# Editing a nanobody against YczG

The target is the bacterial HTH-type transcriptional regulator YczG.

Target sequence: MTTMRELPHPATEDIRLPEVMHALSDEVRLELVRRLADGVEGNCTLLSGDIEIHKSTLSHHYRVLREAGVTRTRVDGRDRHIRLNREALDGRFPGLLDSVLHALHA

Starting nanobody, numbered sequentially along the chain: EVQLVESGGRLVRTGGSLRLSCAASGSTSSIGFMGWFRQAPGKEREVVALILVIGGIKWHADFVKGRFTISRDNAKNTVYLQMNSLKPEDTAVYYCAAHDKYEYKDYWGQGTQVTVSS

Predicted complex (target, then binder):
């Protein structure tokens, strides 16, 4: 039996702009966001397998994005599936995610 | 330690324009984003616009969209707020803020008063 769950993330009303901006204040995290916007919604290997940093550092980046509410993570066995928290971000901060993605698709 | 010095606030008429400046000095290499907040008398401080250092990504609150523009001069660690089509409800003390991405700490300027008269 496959157990699927989401890792903890803030409720939409608890998402704070400074926390989101902090999460976006890193080149690795911005690259992860860019890849998610390109539709790479899948496990961590597909998203970040060619990024040459330690797994523990990459795990930290995923957690920072999730805890700020920028992403959501669903766990399916050993796989972690990450996606942009687009609906919540667009609701709380209209235009923010679009501005980020526009700047990243140069 | 980061120090922020705002300038440019003054009295202007409705429909006028102003440009606010905020110069950051001190240990500025760890700043992740900067921005402008405002506080009108009897109201809570509210975010006006933010800019990420990496990539220069900008965000503006809906109540100023199309009228205010944040920008940054990377060489001088200075952010600006260009304020056009000013309205009396824009009257407030405007504060510059900077966020240290490693210490997870915010720094604030002393504020600059903007007053918009009819």
């Amino acid at each position: 039996m496959t157990t699927m769950r989401e890792l903890p993330h803030p409720a939409t009303e608890d998402i704070r702009l400074p926390e989101v901006m902090h999460a976006l204040s890193d080149e690795v995290r911005l690259e992860l966001v860019r890849r998610l916007a390109d539709g790479v919604e899948g496990n961590c290997t597909l998203l970040s397998g060619d990024i040459e940093i330690h797994k523990s550092t990459l795990s930290h980046h995923y957690r920072v994005l999730r805890e700020a509410g920028v992403t959501r993570t669903r766990v399916d066995g050993r796989d972690r599936h990450i996606r942009l928290n687009r609906e919540a971000l667009d609701g709380r901060f209209p235009g923010l995610l679009d501005s980020v993605l526009h700047a990243l698709h140069a | 330690e980061v120090q922020l010095v705002e300038s440019g606030g003054r009295l202007v008429r409705t429909g006028g324009s102003l440009r606010l400046s905020c110069a950051a000095s001190g240990s500025t290499s760890s700043i992740g984003f900067m921005g402008w907040f405002r506080q009108a008398p009897g109201k809570e401080r509210e975010v006006v616009a933010l800019i990420l250092v990496i990539g220069g990504i900008k965000w503006h609150a809906d109540f100023v969209k199309g009228r205010f523009t944040i920008s940054r001069d990377n060489a001088k660690n200075t952010v600006y707020l260009q304020m056009n089509s000013l309205k009396p409800e824009d009257t407030a003390v405007y504060y510059c803020a900077a966020h240290d991405k490693y210490e997870y700490k915010d720094y604030w300027g002393q504020g600059t008063q903007v007053t918009v008269s009819s």

All structures and binding outcomes here are computational predictions, not experimental measurements.

## 1. Mutant G32D

The binder's G32, in CDR1, makes a backbone hydrogen bond to target S25. How would binding shift if the binder took on G32D?

Prediction: It would likely weaken, so the starting design remains the current lead. The mutant has no reliable binding pose. Glycine probably lets this loop approach the target closely, leaving little room for a charged side chain.

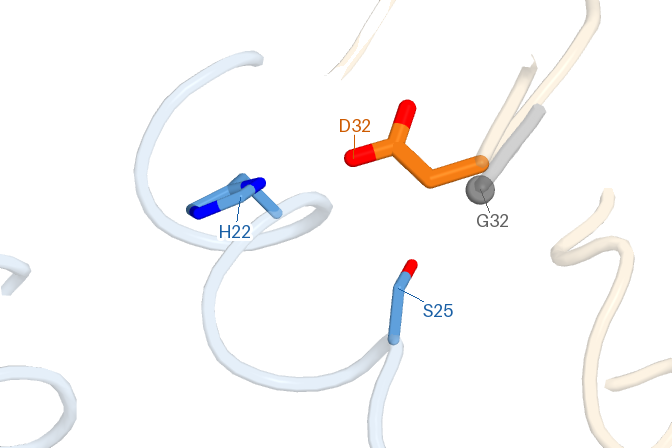
G32D near target H22 and S25, with the old side chain in gray, the new one in orange and target residues in blue. In every panel, a dashed line is a polar contact in that particular model; only those that persist from model to model count as bonds in the text.

## 2. Mutant H99T/K101Q

In CDR3, H99 rests against target H22 and hydrogen-bonds to it, while K101 only grazes target H22 and S25. What happens to binding if we go with H99T/K101Q?

Prediction: It gets much weaker, and the nanobody's placement becomes uncertain. A short threonine may fail to reach H22, but we cannot separate that from the loss of the lysine.

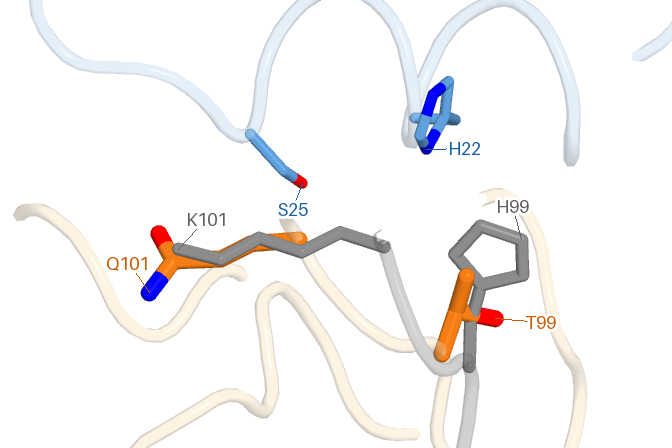
H99T/K101Q beside target H22 and S25.

## 3. Mutant G32T/F33Q

CDR1 meets target S25 through a backbone hydrogen bond at G32, and target M21 through F33. Would G32T/F33Q tighten or loosen the grip?

Prediction: Loosen it greatly, with no dependable pose. Threonine could crowd the loop, and glutamine offers methionine a polar amide in place of an aromatic ring. Either edit, or both, may be responsible.

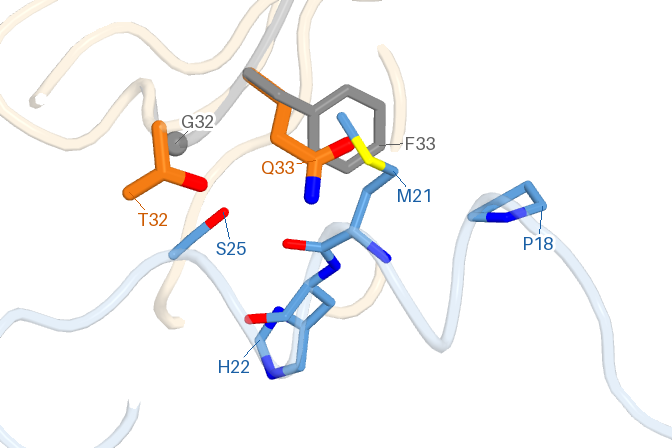
G32T/F33Q laid onto the current lead's pose, with target P18, M21, H22 and S25.

## 4. Mutant F33Y/Y104N

The binder's F33 lies against target M21. In CDR3, Y104 leans on target H22 and hydrogen-bonds to target E19. How would binding shift with F33Y/Y104N?

Prediction: It would likely weaken sharply. No clear pose emerges to explain why. One edit adds a hydroxyl near a nonpolar residue and the other removes a ring, but this pair cannot tell us which matters.

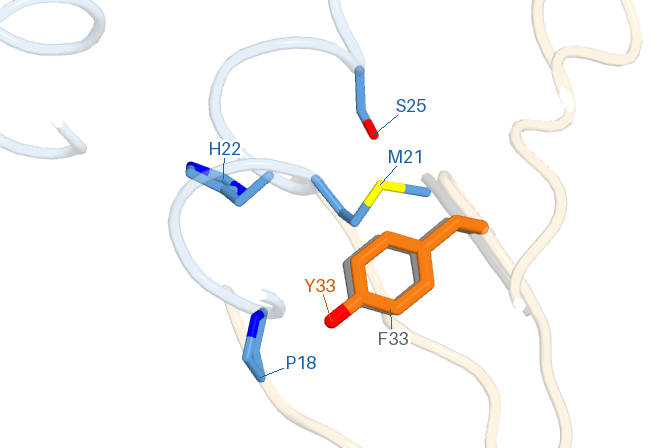
The F33Y edit near target P18, M21, H22 and S25.

## 5. Mutant K58P

K58, in CDR2, makes only glancing contact with target S99. What happens to binding if we go with K58P?

Prediction: It improves, and K58P is carried into the current lead. Proline hardly touches S99 either, though the binder's I54 gains contact with target S25. Because proline restricts the backbone, it may steady its neighbors I57 and W59 against the target. The contacts alone do not establish that.

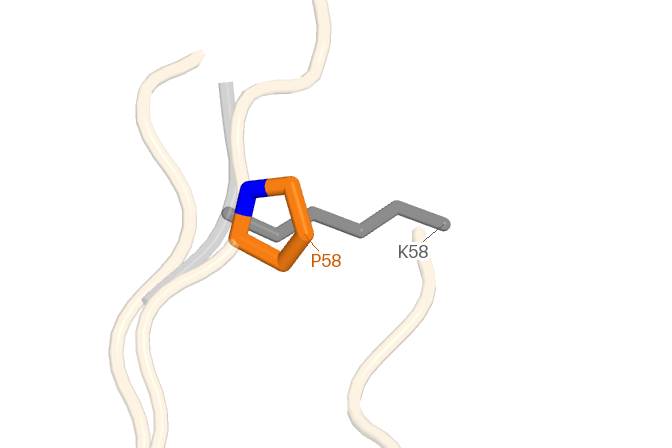
K58P, with no target residue close enough to be drawn.

## 6. Mutant L52A

In the current lead, L52 of CDR2 nestles among target M21, L24, S25 and L30. Would L52A tighten or loosen the grip?

Prediction: Loosen it severely, leaving no trustworthy pose. Alanine is still nonpolar, but its methyl group probably cannot fill the space that leucine occupies in this largely hydrophobic patch.

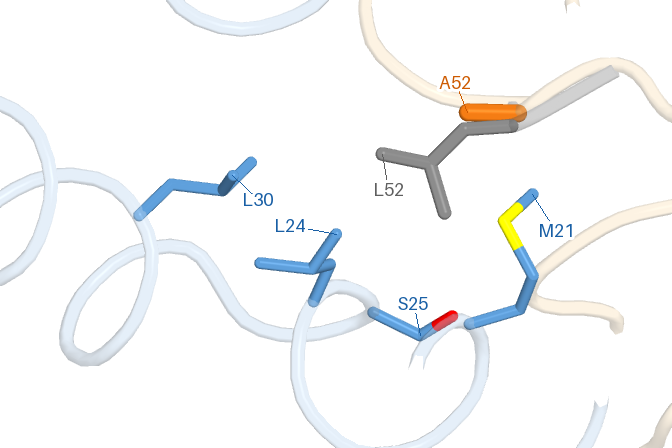
L52A laid onto the current lead's pose, with target M21, L24, S25 and L30.

## 7. Mutant I57N/Y104F

I57, in CDR2, lies along a target helix at S99, V100 and A103, while the binder's Y104 rests on target H22. How would binding shift if the binder took on I57N/Y104F?

Prediction: It would likely become far weaker, and the pose is uncertain. Polar asparagine seems a poor partner for valine and alanine, although losing the tyrosine hydroxyl could also contribute.

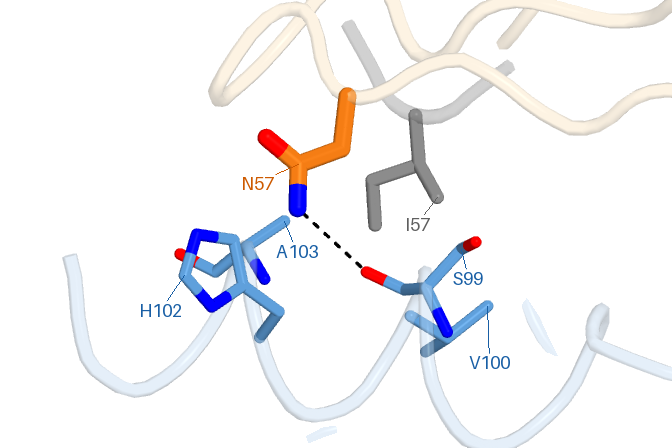
The I57N edit beside target S99, V100, H102 and A103.

## 8. Mutant Y104N/D106L

In CDR3, Y104 touches target H22, whereas D106 has no consistent contact. What happens to binding if we go with Y104N/D106L?

Prediction: It improves, and both edits join K58P in the current lead. N104 stays against H22, and L106 reaches target P18. The gain comes even though the binder's H99 loses its hydrogen bond to H22 and its K101 slips off target S25. Trading a charge for a nonpolar group near the proline ring may help, but neither edit can take the credit alone.

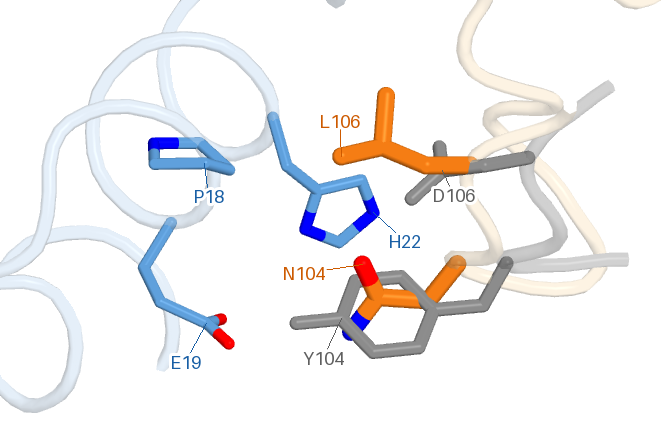
Y104N/D106L with target P18, E19 and H22.

## 9. Mutant G55L

G55, in CDR2, has no side chain and makes no lasting contact with the target. Would G55L tighten or loosen the grip?

Prediction: Tighten it, so the current lead takes on G55L as well. The new leucine settles against target L30, V100, A103 and L104, and the binder's K101 returns to target S25. Leucine probably covers hydrophobic helix surface that glycine leaves open. Compare binder position 32: whether a glycine can be replaced depends on what surrounds it.

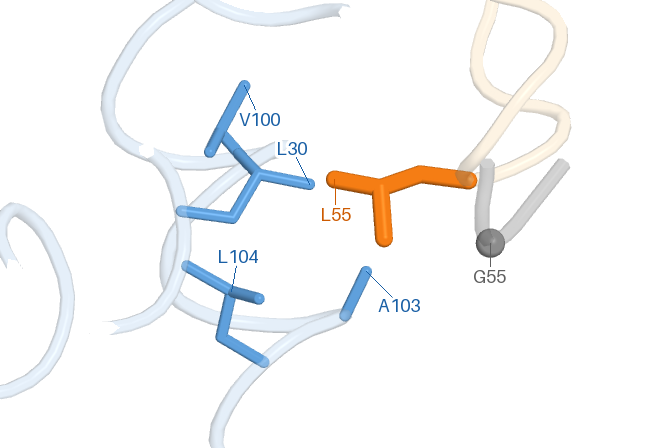
G55L with target L30, V100, A103 and L104.

## 10. Mutant W59K

W59, in CDR2, presses against target L17, F93 and L96 and hydrogen-bonds to the backbone of target P94. How would binding shift with W59K?

Prediction: It would likely weaken a great deal, with no well-defined pose. Tryptophan combines a broad nonpolar face with a rigidly placed hydrogen-bond donor. A thin, flexible lysine probably cannot cover the same surface, and its charge is costly to bury.

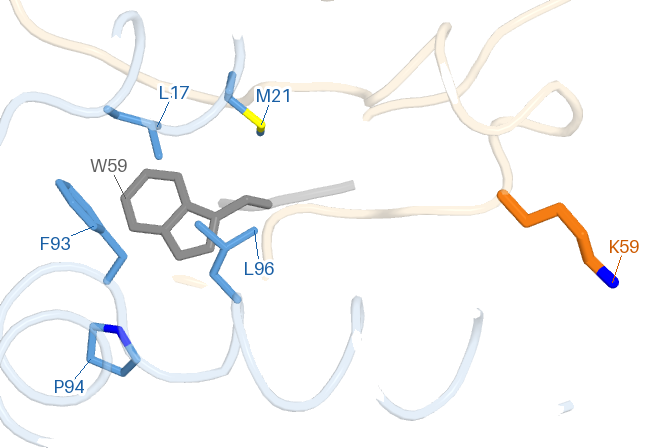
W59K laid onto the current lead's pose, with target L17, M21, F93, P94 and L96.

## 11. Mutant I54K

I54, in CDR2, touches target S25, D26, E27 and L30, a stretch that is partly acidic. What happens to binding if we go with I54K?

Prediction: It gets weaker. K54 forms a salt bridge with E27 but gives up S25, D26 and L30. Elsewhere in the binder, L52 loses target S25, L55 loses target A103, and W59 loses its hydrogen bond to target P94. The charge pair, which must compete with water, apparently fails to repay the lost packing.

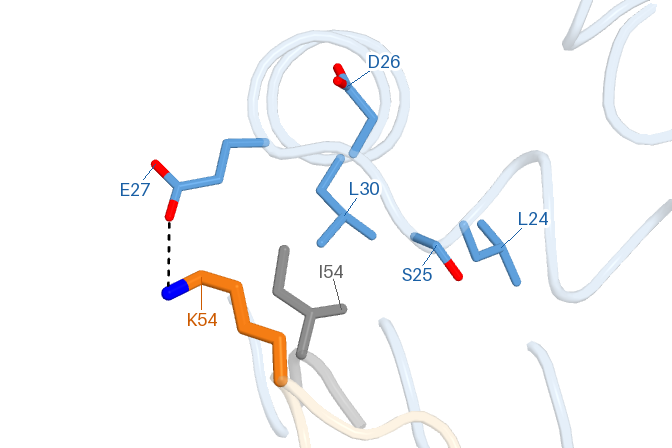
I54K with target L24, S25, D26, E27 and L30.

## 12. Mutant F33G

In the current lead, the ring of F33 sits against target P18, M21 and H22. Would F33G tighten or loosen the grip?

Prediction: Loosen it greatly. Glycine only brushes M21, and the binder's L52, L55 and W59 lose target S25, V100 and L17, respectively. In CDR3, H99 picks up M21 and L106 picks up P18, but this does not compensate. The ring probably both covers the helix and helps seat CDR2.

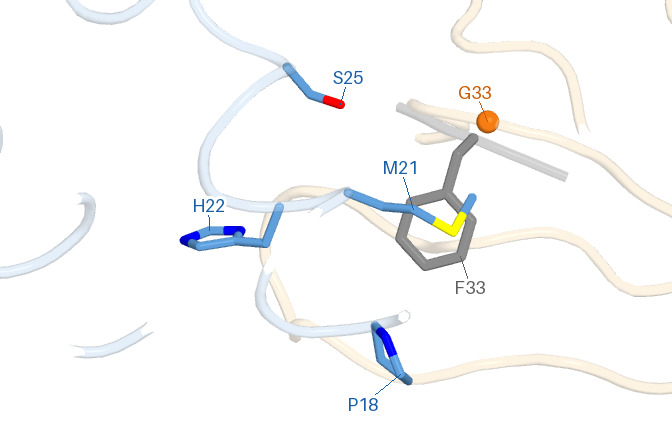
F33G with target P18, M21, H22 and S25.

## 13. Mutant L52Q

The binder's L52 now contacts target M21, L24 and S25. How would binding shift if the binder took on L52Q?

Prediction: It would likely be much weaker. Glutamine hydrogen-bonds to the backbone of L24 but loses leucine's packing. The binder's L55 and K101 also part from target V100 and S25, and its W59 loses the hydrogen bond to target P94. Together with L52A, this suggests that the position needs both bulk and nonpolar character.

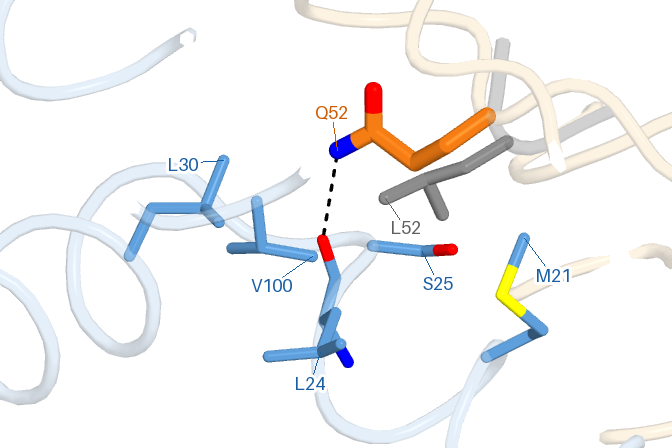
L52Q with target M21, L24, S25, L30 and V100.

## 14. Mutant G32F

The binder's G32 still makes its backbone hydrogen bond to target S25. What happens to binding if we go with G32F?

Prediction: It gets far weaker, and the nanobody cannot be placed reliably. Aspartate, phenylalanine and threonine (the last paired with F33Q) all fare poorly here despite their different chemistry. The likely common cause is limited space, or a backbone shape that favors glycine.

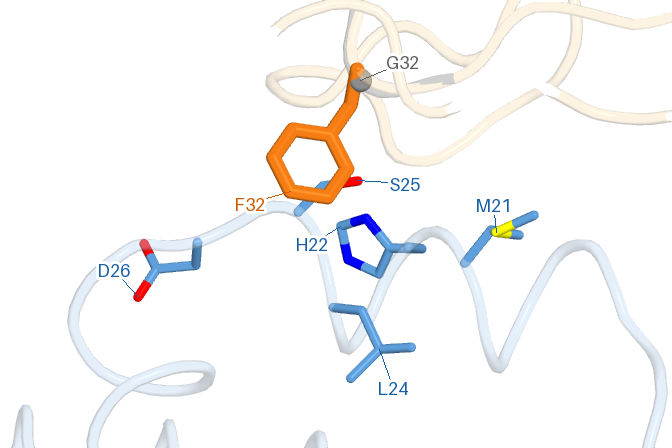
G32F laid onto the current lead's pose, with target M21, H22, L24, S25 and D26.

## 15. Mutant N104E

N104, in CDR3, lies against target H22. Would N104E tighten or loosen the grip?

Prediction: Neither, likely, and the current lead keeps N104. Glutamate maintains the H22 contact, while the binder's I57 loses touch with target V100. Tyrosine, asparagine and glutamate can all meet this histidine, which suggests that the contact is not very selective.

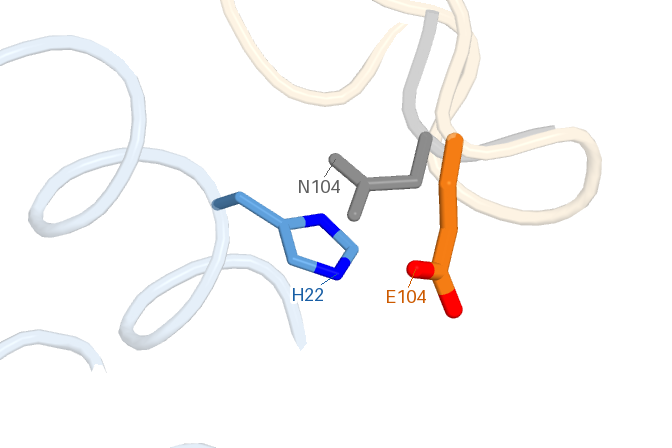
N104E beside target H22.

## 16. Mutant F33Y

The binder's F33 covers target P18, M21 and H22. How would binding shift with F33Y on its own?

Prediction: It would probably stay about the same, so F33 is retained. Tyrosine keeps the same partners, presumably because the ring is what matters. Framework residue V47 gains target P18, while in CDR2, I54 loses target D26 and W59 loses its hydrogen bond to target P94. Both edits of mutant 4 are thus tolerated in other settings, so its large predicted loss may reflect their combination or the surrounding sequence.

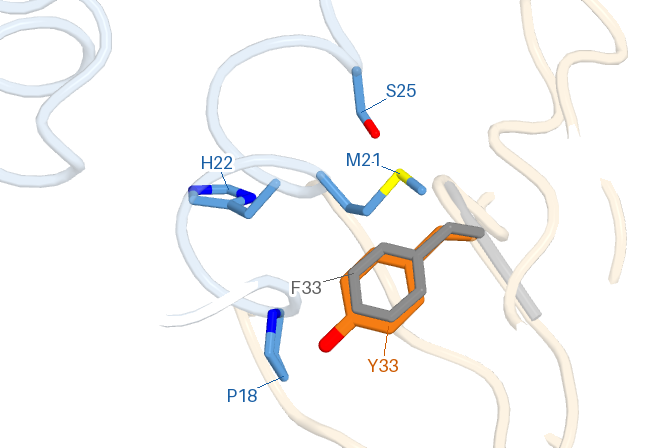
F33Y with target P18, M21, H22 and S25.

## What YczG wants from a binder

The best design overall is mutant 9, which carries G55L/K58P/Y104N/D106L. It is predicted to bind far better than the starting nanobody, with a confidently modelled interface.

Final sequence: EVQLVESGGRLVRTGGSLRLSCAASGSTSSIGFMGWFRQAPGKEREVVALILVILGIPWHADFVKGRFTISRDNAKNTVYLQMNSLKPEDTAVYYCAAHDKYENKLYWGQGTQVTVSS

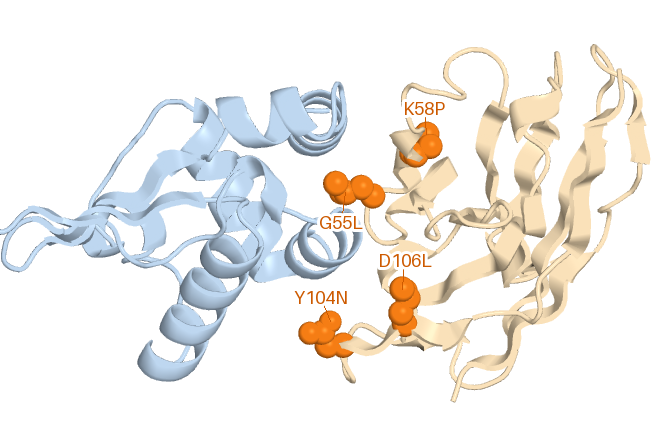
The whole final complex, with the target in pale blue, the binder in pale orange and side chains that differ from the start as orange spheres.

The predictions favor a largely hydrophobic binding face centered on CDR2. L52 meets target M21, L24 and S25, and I54 spans target S25 to E27 and L30. L55 and I57 cover the target helix around V100 and A103, while W59 lays its broad ring against target L17, F93 and L96. The binder's V47 and L50 also touch L17, though no mutant tests them. Proline is favored over lysine at binder position 58, perhaps for its backbone shape.

In CDR1, the predictions favor glycine at 32, next to target S25, and an aromatic ring at 33, over target P18, M21 and H22. In CDR3, H99 and K101 touch target H22 and S25 and are safest retained. Position 104 accepts asparagine or glutamate. L106 is favored together with N104, although its contact with target P18 does not persist in the final model.

The edits to avoid, by these predictions, add a side chain at binder position 32, shrink 33 or 52, or put polar or charged groups at 52, 54, 59 and possibly 57. At 52 and 54, even a new hydrogen bond or salt bridge is not predicted to make up for lost nonpolar packing.